User: What is the target, and where is its binding site?

Reply: It is the sulfur carrier subunit of molybdopterin synthase, a small protein involved in making molybdenum cofactor. The site consists mainly of strands and loops, including the C-terminal tail.

User: Here is the target sequence: MINVLFFAQVRELVGADSLTLAPEFSTVEAVRQHLVAQEGRWALALEEGKLLAAVNQTLVSFDHPVADGDEVAFFPPVTGG

The starting binder is this nanobody: QVQLQESGGGLVQAGGSLRLSCAASGRIEDLFFVGWYRQAPGKERELVATINKDGYTYYADSVRGRFTIARDNAKNTVYLQMNSLNPEDTAVYYCNALDLDRRDRDMTAYWGQGTQVTVSS

Predicted complex (target, then binder):
């Protein structure tokens, strides 16, 4: 299973702290697209270009591989001050 | 509260090397992710490299094999060693730190002010 965590504005928009997925996704982008397909709040919260991701607590790009047992975190981009 | 200050930028010829430093005012070993972003003129800020609290590193494909990120907890500093530089590496480089609270699901971000790197051909 893949454990997906949501932080900050992303958590608030999707209305959940986490969810679990079957390990059928090869990349972070594949996970994002699967969730976005639910449309509505999911598409808003997980909009490409307005999202950062980490795999197993390592900040990554969206083409990063995902494997069974991985933790994927989504959170909003950090704008410079 | 963490404050970040970059240094080490400058002008370098293609093929050359620079080492950027990011000095922190707080304990960087307590931060979840520390790393570098860059922003070239007319482009969006992009991730370059990160190192997490356990020492795992990530590199953007465009810099993999050429750049190395390292942390020195005793000096409270993160370094980016940049080798084999080319003009496409020209950008303002920003140090960034993220603290993700897994229980509260809160996120706190800290940014430096940036240091210019210019690679001439």

Numbering is sequential along each chain, and every replacement is in the binder. What are your answers based on?

Reply: All structures and binding outcomes here come from computer prediction, not measurement. Each trial is compared with the current lead, the best design up to that point.

User: Is Lys53→Arg affinity-enhancing, affinity-reducing or neutral?

Reply: Neutral, as predicted. Neither side chain at this CDR2 position keeps a lasting contact with the target, and the positive charge is conserved. The starting design remains the current lead.

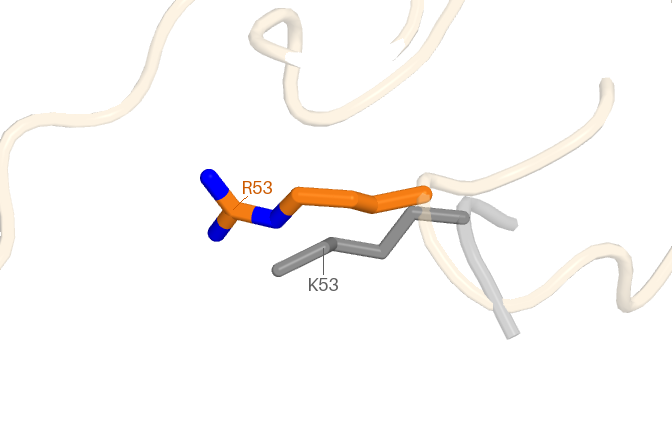
Lys53→Arg, with no target residue near enough to draw; close-ups show old side chains gray, new ones orange and target residues blue. Throughout, dashed lines are the polar contacts of just the one model drawn; the discussion ignores those that don't recur across predictions.

User: Does Asn52→Ala leave binding unchanged?

Reply: No, predicted binding falls sharply, and the binder cannot be placed reliably. In CDR2, Asn52 hydrogen-bonds to the target's Thr58 and Gln57 backbone. Alanine's methyl group can do neither, which probably removes an anchor.

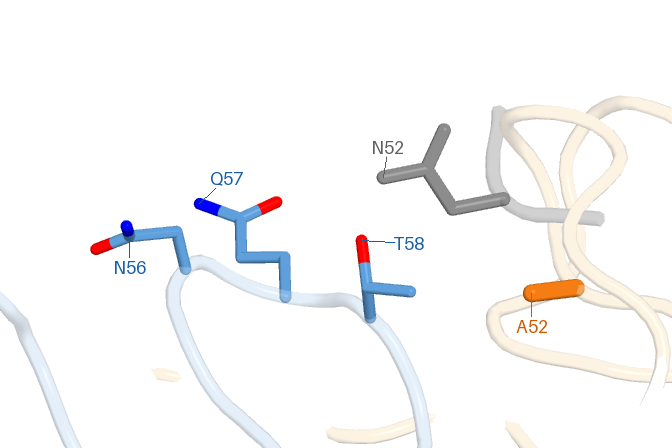
Asn52→Ala beside target Asn56, Gln57 and Thr58.

User: How do Phe33→Leu, Asn96→Tyr and Leu100→Ile affect complex formation?

Reply: It is predicted to be strongly disfavored, with no dependable structure. Phe33 in CDR1 covers target Ala54 and Gln57 through Leu59. In CDR3, Leu100 meets target Phe7 and Phe75, while Asn96 grazes target Val78. Reshaping these side chains may spoil the fit, but no single culprit emerges.

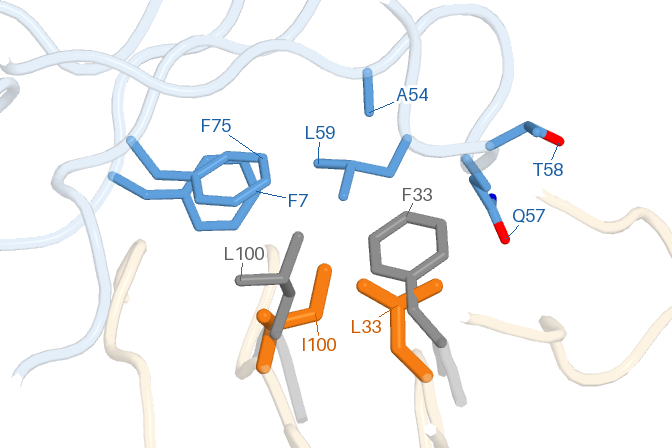
Phe33→Leu and Leu100→Ile with target Phe7, Ala54, Gln57, Thr58, Leu59 and Phe75.

User: Do Phe32→Glu, Tyr56→Ser and Arg105→Lys help or hurt?

Reply: Neither, in the prediction. Glu32 gives up contact with target Gln57, and Ser56, like the tyrosine, only brushes target Thr58. In CDR3, Lys105 retains arginine's packing against target Leu5, Phe7, Arg11 and Asp17 and its backbone bond to Ala8. It trades a hydrogen bond to Asp17 for one to Arg11, so arginine itself seems unnecessary.

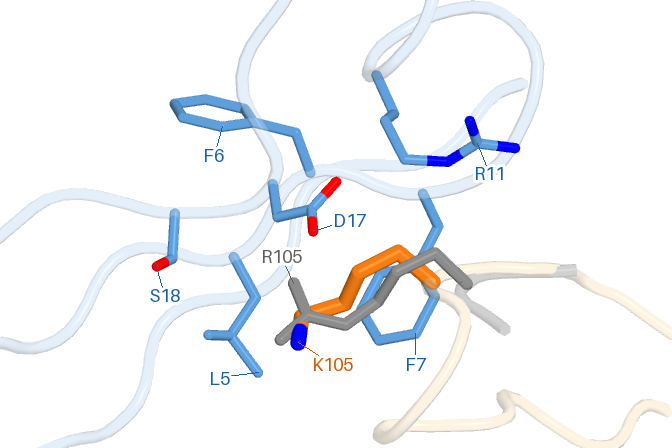
Arg105→Lys among target Leu5, Phe6, Phe7, Arg11, Asp17 and Ser18.

User: With Arg102→Glu and Arg105→Tyr, is binding tighter than in the current lead?

Reply: No, it is predicted to be about as tight. Position 102 in CDR3 swaps a salt bridge with target Glu71 for a nearby like charge, but adds target Leu5 to its Phe7 contact. Tyr105 covers the same patch as arginine. Packing may offset the unfavorable charge.

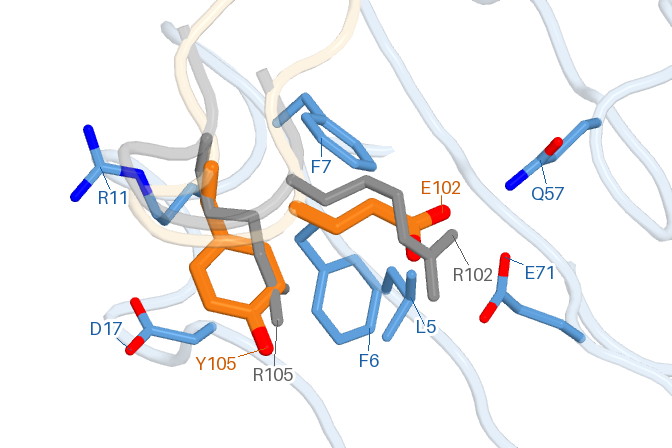
Arg102→Glu and Arg105→Tyr near target Leu5, Phe7, Arg11, Asp17 and Glu71.

User: How would you classify Asn52→Ala with Leu100→Met?

Reply: Strongly affinity-reducing in the prediction, with an uncertain pose. Ala52 alone already has that effect, so this says little about how flexible methionine suits the target's Phe7 and Phe75.

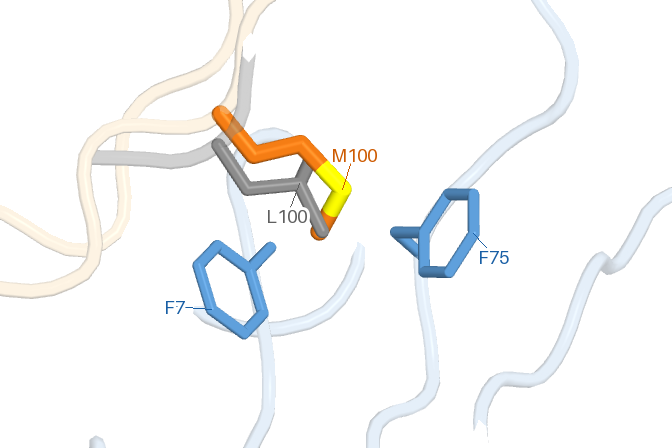
Leu100→Met beside target Phe7 and Phe75.

User: Is binding unchanged by Phe32→Thr with Arg102→Lys?

Reply: No, predicted binding goes up, making this the current lead. Thr32 only skims target Gln57, where phenylalanine rested. Lys102 keeps the salt bridge to target Glu71 and shifts its packing from Phe7 to Leu5. Binder Tyr56 also settles against target Thr58. Neither replacement can be credited separately.

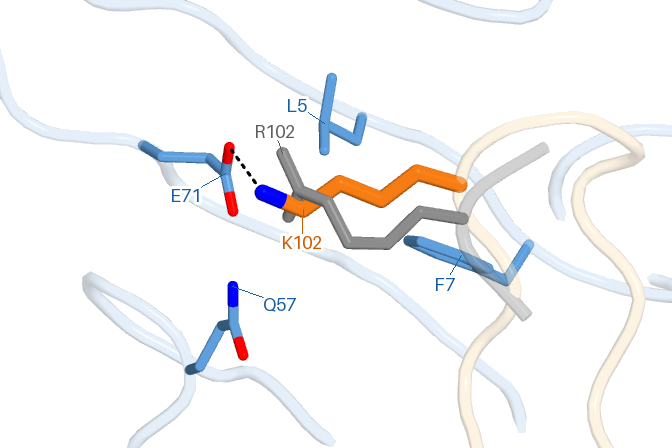
Arg102→Lys with target Leu5, Phe7, Gln57 and Glu71.

User: What do Tyr58→Val and Arg105→Val do to complex formation?

Reply: They are predicted to disfavor it heavily, leaving no trustworthy pose. Binder Tyr58 in CDR2 spans target Leu59, Val60 and Ser61, while Arg105 stretches across the target's Leu5 and Phe7 patch. Short, branched valine may lack the reach at either position.

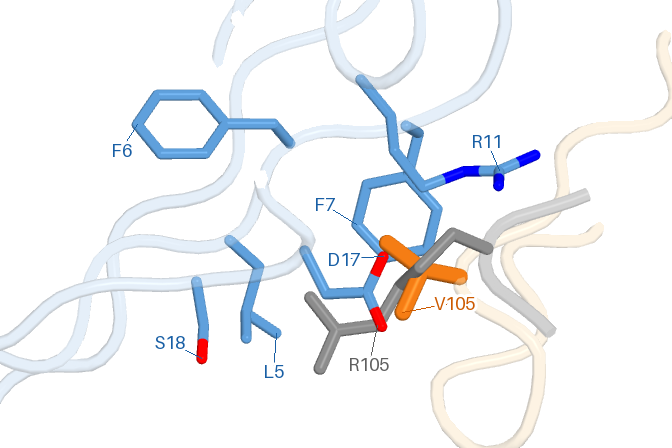
Arg105→Val among target Leu5, Phe7, Arg11 and Asp17.

User: Does Tyr58→Phe alone help or hurt?

Reply: It is predicted to help and is carried forward. The ring stays against target Leu59 and Val60, although contact with Ser61 goes, as does binder Thr50's contact with Leu59. These nonpolar neighbors plausibly prefer a ring without a hydroxyl, which is costly to remove from water.

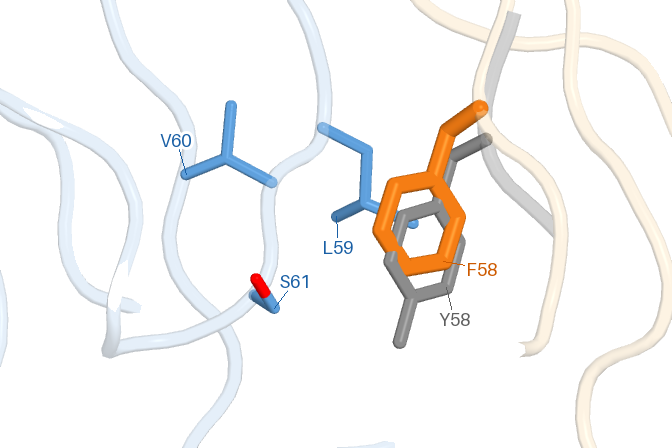
Tyr58→Phe beside target Leu59, Val60 and Ser61.

User: Do Lys53→Arg, Lys102→Arg and Arg105→Tyr give tighter binding than the current lead?

Reply: No, modelled binding is about equal. Arg53 gains a hydrogen bond to target Gln57. Arg102 keeps the bridge to target Glu71 but leaves Leu5, and Tyr105 loses the bond to target Asp17. A new hydrogen bond need not bring a net gain.

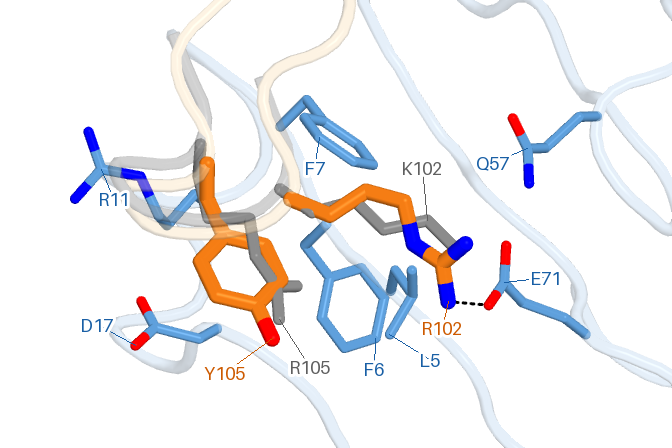
Lys102→Arg and Arg105→Tyr near target Leu5, Phe7, Arg11, Asp17 and Glu71.

User: Which class fits Phe58→Ile with Asn96→Thr?

Reply: Affinity-reducing, by a large predicted margin. Ile58 just grazes target Leu59 and loses Val60, while position 96 remains marginal to target Val78. The lost ring is the likelier cause, suggesting that hydrophobicity without the right shape is insufficient.

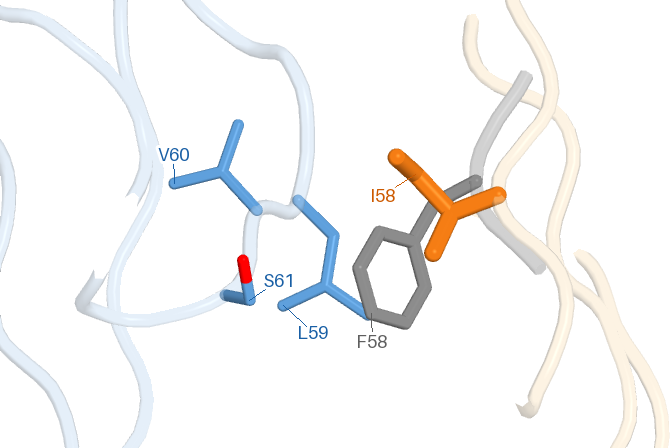
Phe58→Ile beside target Leu59, Val60 and Ser61.

User: Do Phe58→Ala, Lys102→Ala and Ala109→Gly leave binding as it is?

Reply: No, predicted binding drops steeply, and no reliable complex emerges. This strips away the ring against target Leu59 and Val60, the chain reaching target Leu5, Phe7 and Glu71, and a methyl near target Val78. Their individual costs cannot be separated.

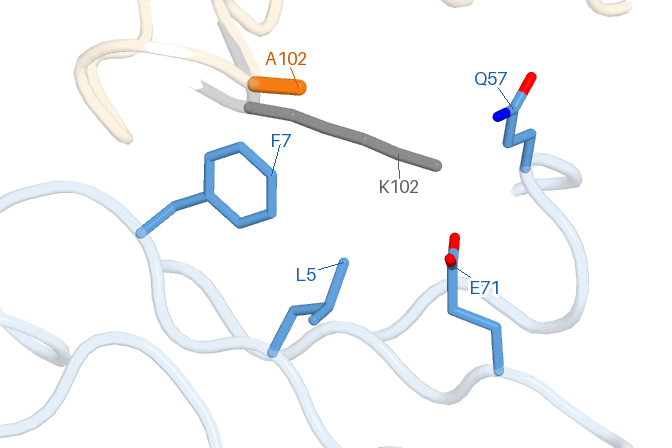
Lys102→Ala with target Leu5, Phe7, Gln57 and Glu71.

User: How does complex formation respond to Lys102→Arg with Arg105→Tyr?

Reply: It is predicted to be essentially unaffected. Arg102 again loses target Leu5 but retains Phe7 and Glu71, and Tyr105 preserves the backbone bond to target Ala8. Either long, positive side chain seems adequate at 102.

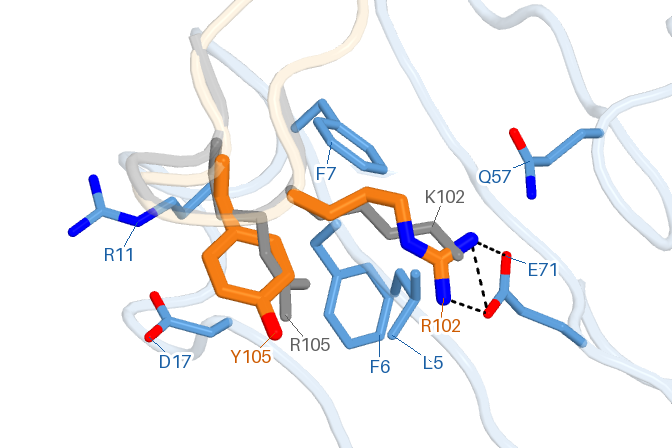
Lys102→Arg and Arg105→Tyr near target Leu5, Phe7, Arg11, Asp17 and Glu71.

User: Is Arg105→Tyr by itself a help or a hindrance?

Reply: Neither, by prediction. Tyrosine keeps the packing and the bond to target Ala8, exchanging the hydrogen bond to Asp17 for one to Arg11. Since arginine, lysine and tyrosine all fit, reach and backbone pairing probably matter more than charge.

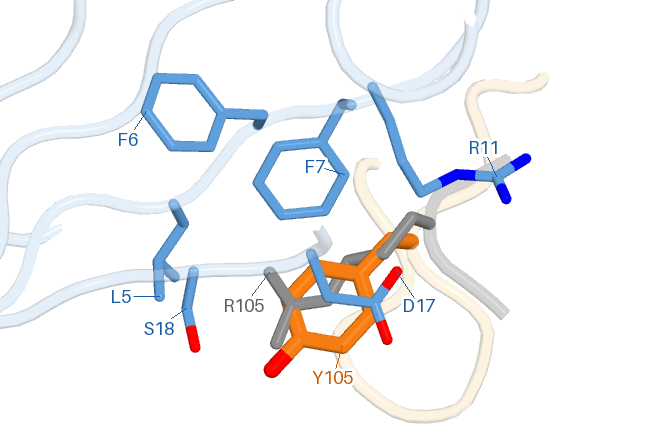
Arg105→Tyr among target Leu5, Phe7, Arg11 and Asp17.

User: Does the variant with Asn52→Phe and Leu98→Trp bind more tightly than the current lead?

Reply: No, far less tightly in the prediction, and its placement is unresolved. Phenylalanine cannot reproduce Asn52's hydrogen bonds to target Gln57 and Thr58. Tryptophan may also crowd target Phe75 and Val78, where CDR3's Leu98 sits.

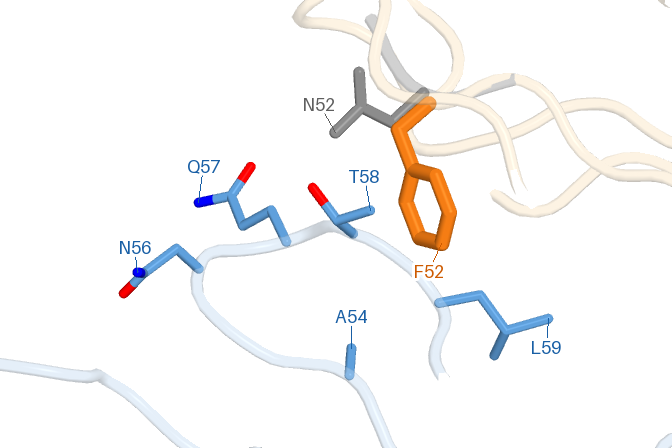
Asn52→Phe, overlaid on the earlier design's pose, near target Ala54, Gln57, Thr58 and Leu59.

User: How do you classify Leu31→Phe with Arg105→Tyr?

Reply: Affinity-enhancing in the prediction, and both enter the current lead. Tyr105 makes the same contacts as when it was neutral alone, which points to Phe31 or the combination. Yet this CDR1 position has no persistent target contact before or after, and binder Leu98 even loses target Phe75. The contacts do not explain the gain.

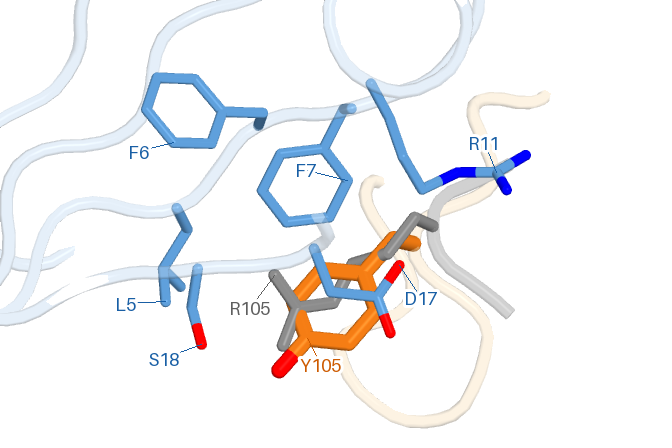
Arg105→Tyr with target Leu5, Phe6, Phe7, Arg11, Asp17 and Ser18.

User: Does binding stay the same with Asp101→Leu and Ala109→Leu?

Reply: No, predicted binding goes down greatly. Leu109 makes fuller contact with target Val78, and position 101 still only brushes target Phe7. Both replacements might disturb CDR3's shape, but the contacts reveal no cause.

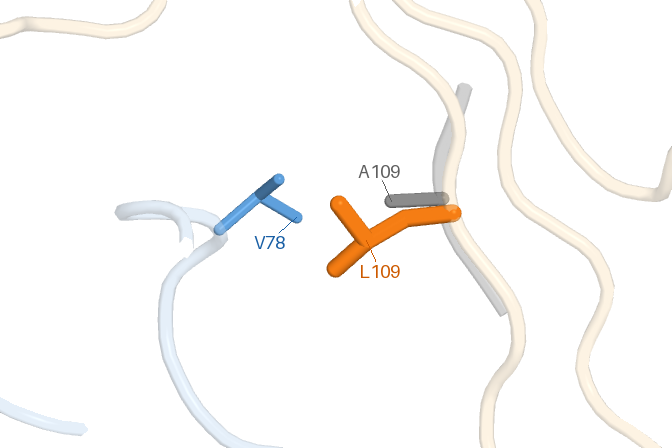
Ala109→Leu beside target Val78.

User: What is expected for complex formation with Thr57→Pro, Lys102→Tyr and Thr108→Tyr?

Reply: It is predicted to be favored, and all three join the current lead. Tyr102 keeps target Leu5, Phe7 and Glu71, adds Gln57, and replaces the Glu71 salt bridge with a hydrogen bond. Binder Met107 gains target Ala8. A ring with a polar tip plausibly suits this mixed surface, though binder positions 57 and 108, without lasting contacts before or after, could contribute indirectly.

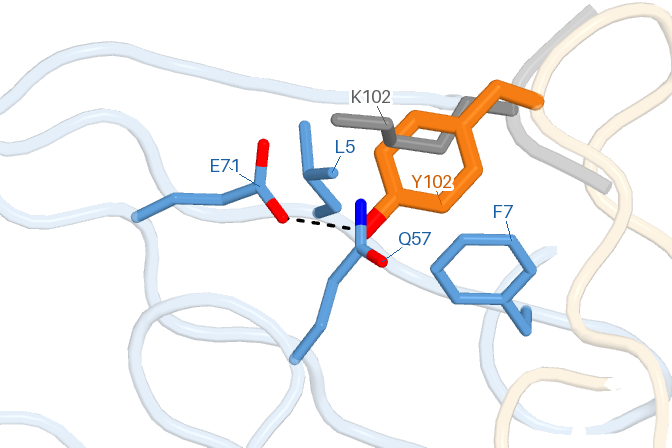
Lys102→Tyr with target Leu5, Phe7, Gln57 and Glu71.

User: Do Tyr102→Asn and Asp106→Met help or hurt?

Reply: They are predicted to hurt. The shorter Asn102 loses target Leu5, Gln57 and Glu71 and hardly reaches Phe7. Neighboring the CDR3 contact at 105, Met106 forfeits aspartate's salt bridge with target Arg11, and binder Met107 loses target Ala8. Any of these losses could matter.

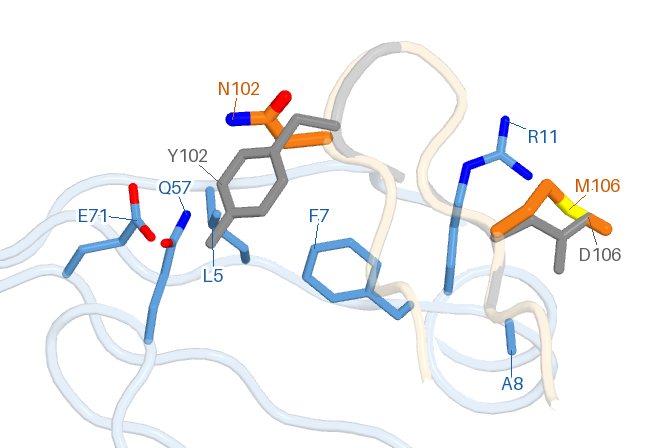
Tyr102→Asn and Asp106→Met near target Leu5, Phe7, Ala8, Arg11, Gln57 and Glu71.

User: Which design is best overall?

Reply: The one carrying Leu31→Phe, Phe32→Thr, Thr57→Pro, Tyr58→Phe, Arg102→Tyr, Arg105→Tyr and Thr108→Tyr. It is predicted to bind far better than the start, with a confidently modelled interface.

Its sequence is: QVQLQESGGGLVQAGGSLRLSCAASGRIEDFTFVGWYRQAPGKERELVATINKDGYPFYADSVRGRFTIARDNAKNTVYLQMNSLNPEDTAVYYCNALDLDYRDYDMYAYWGQGTQVTVSS

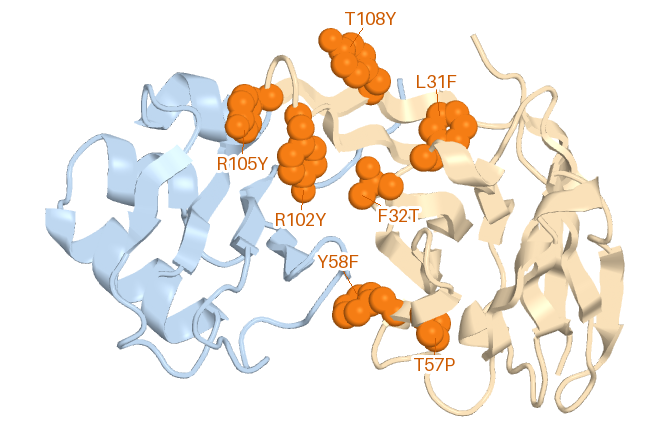
The final complex, with the target pale blue, the binder pale orange and side chains differing from the start as orange spheres.

User: What does this target want from a binder?

Reply: At the target's Gln57 to Val60 loop, the predictions favor a hydrogen-bonding asparagine at binder position 52, flanked by phenylalanines at 33 and 58. Across the target's Leu5 and Phe7 patch, they favor long or aromatic side chains at 102 and 105, with Tyr102 reaching target Glu71 and Asp106 pairing with target Arg11. Positive charge appears optional at both 102 and 105.

Binder Leu98, Leu100 and Met107 supply nonpolar contact along target Phe7, Phe75 and Val78, and framework Tyr37, Arg45 and Trp111 meet the target's tail, though none of these is tested alone.

The predictions argue against removing Asn52's hydrogen bonds and, less certainly because replacements come in groups, against losing the ring at 58, shortening 102 or 105, or adding hydrophobic bulk indiscriminately to CDR3.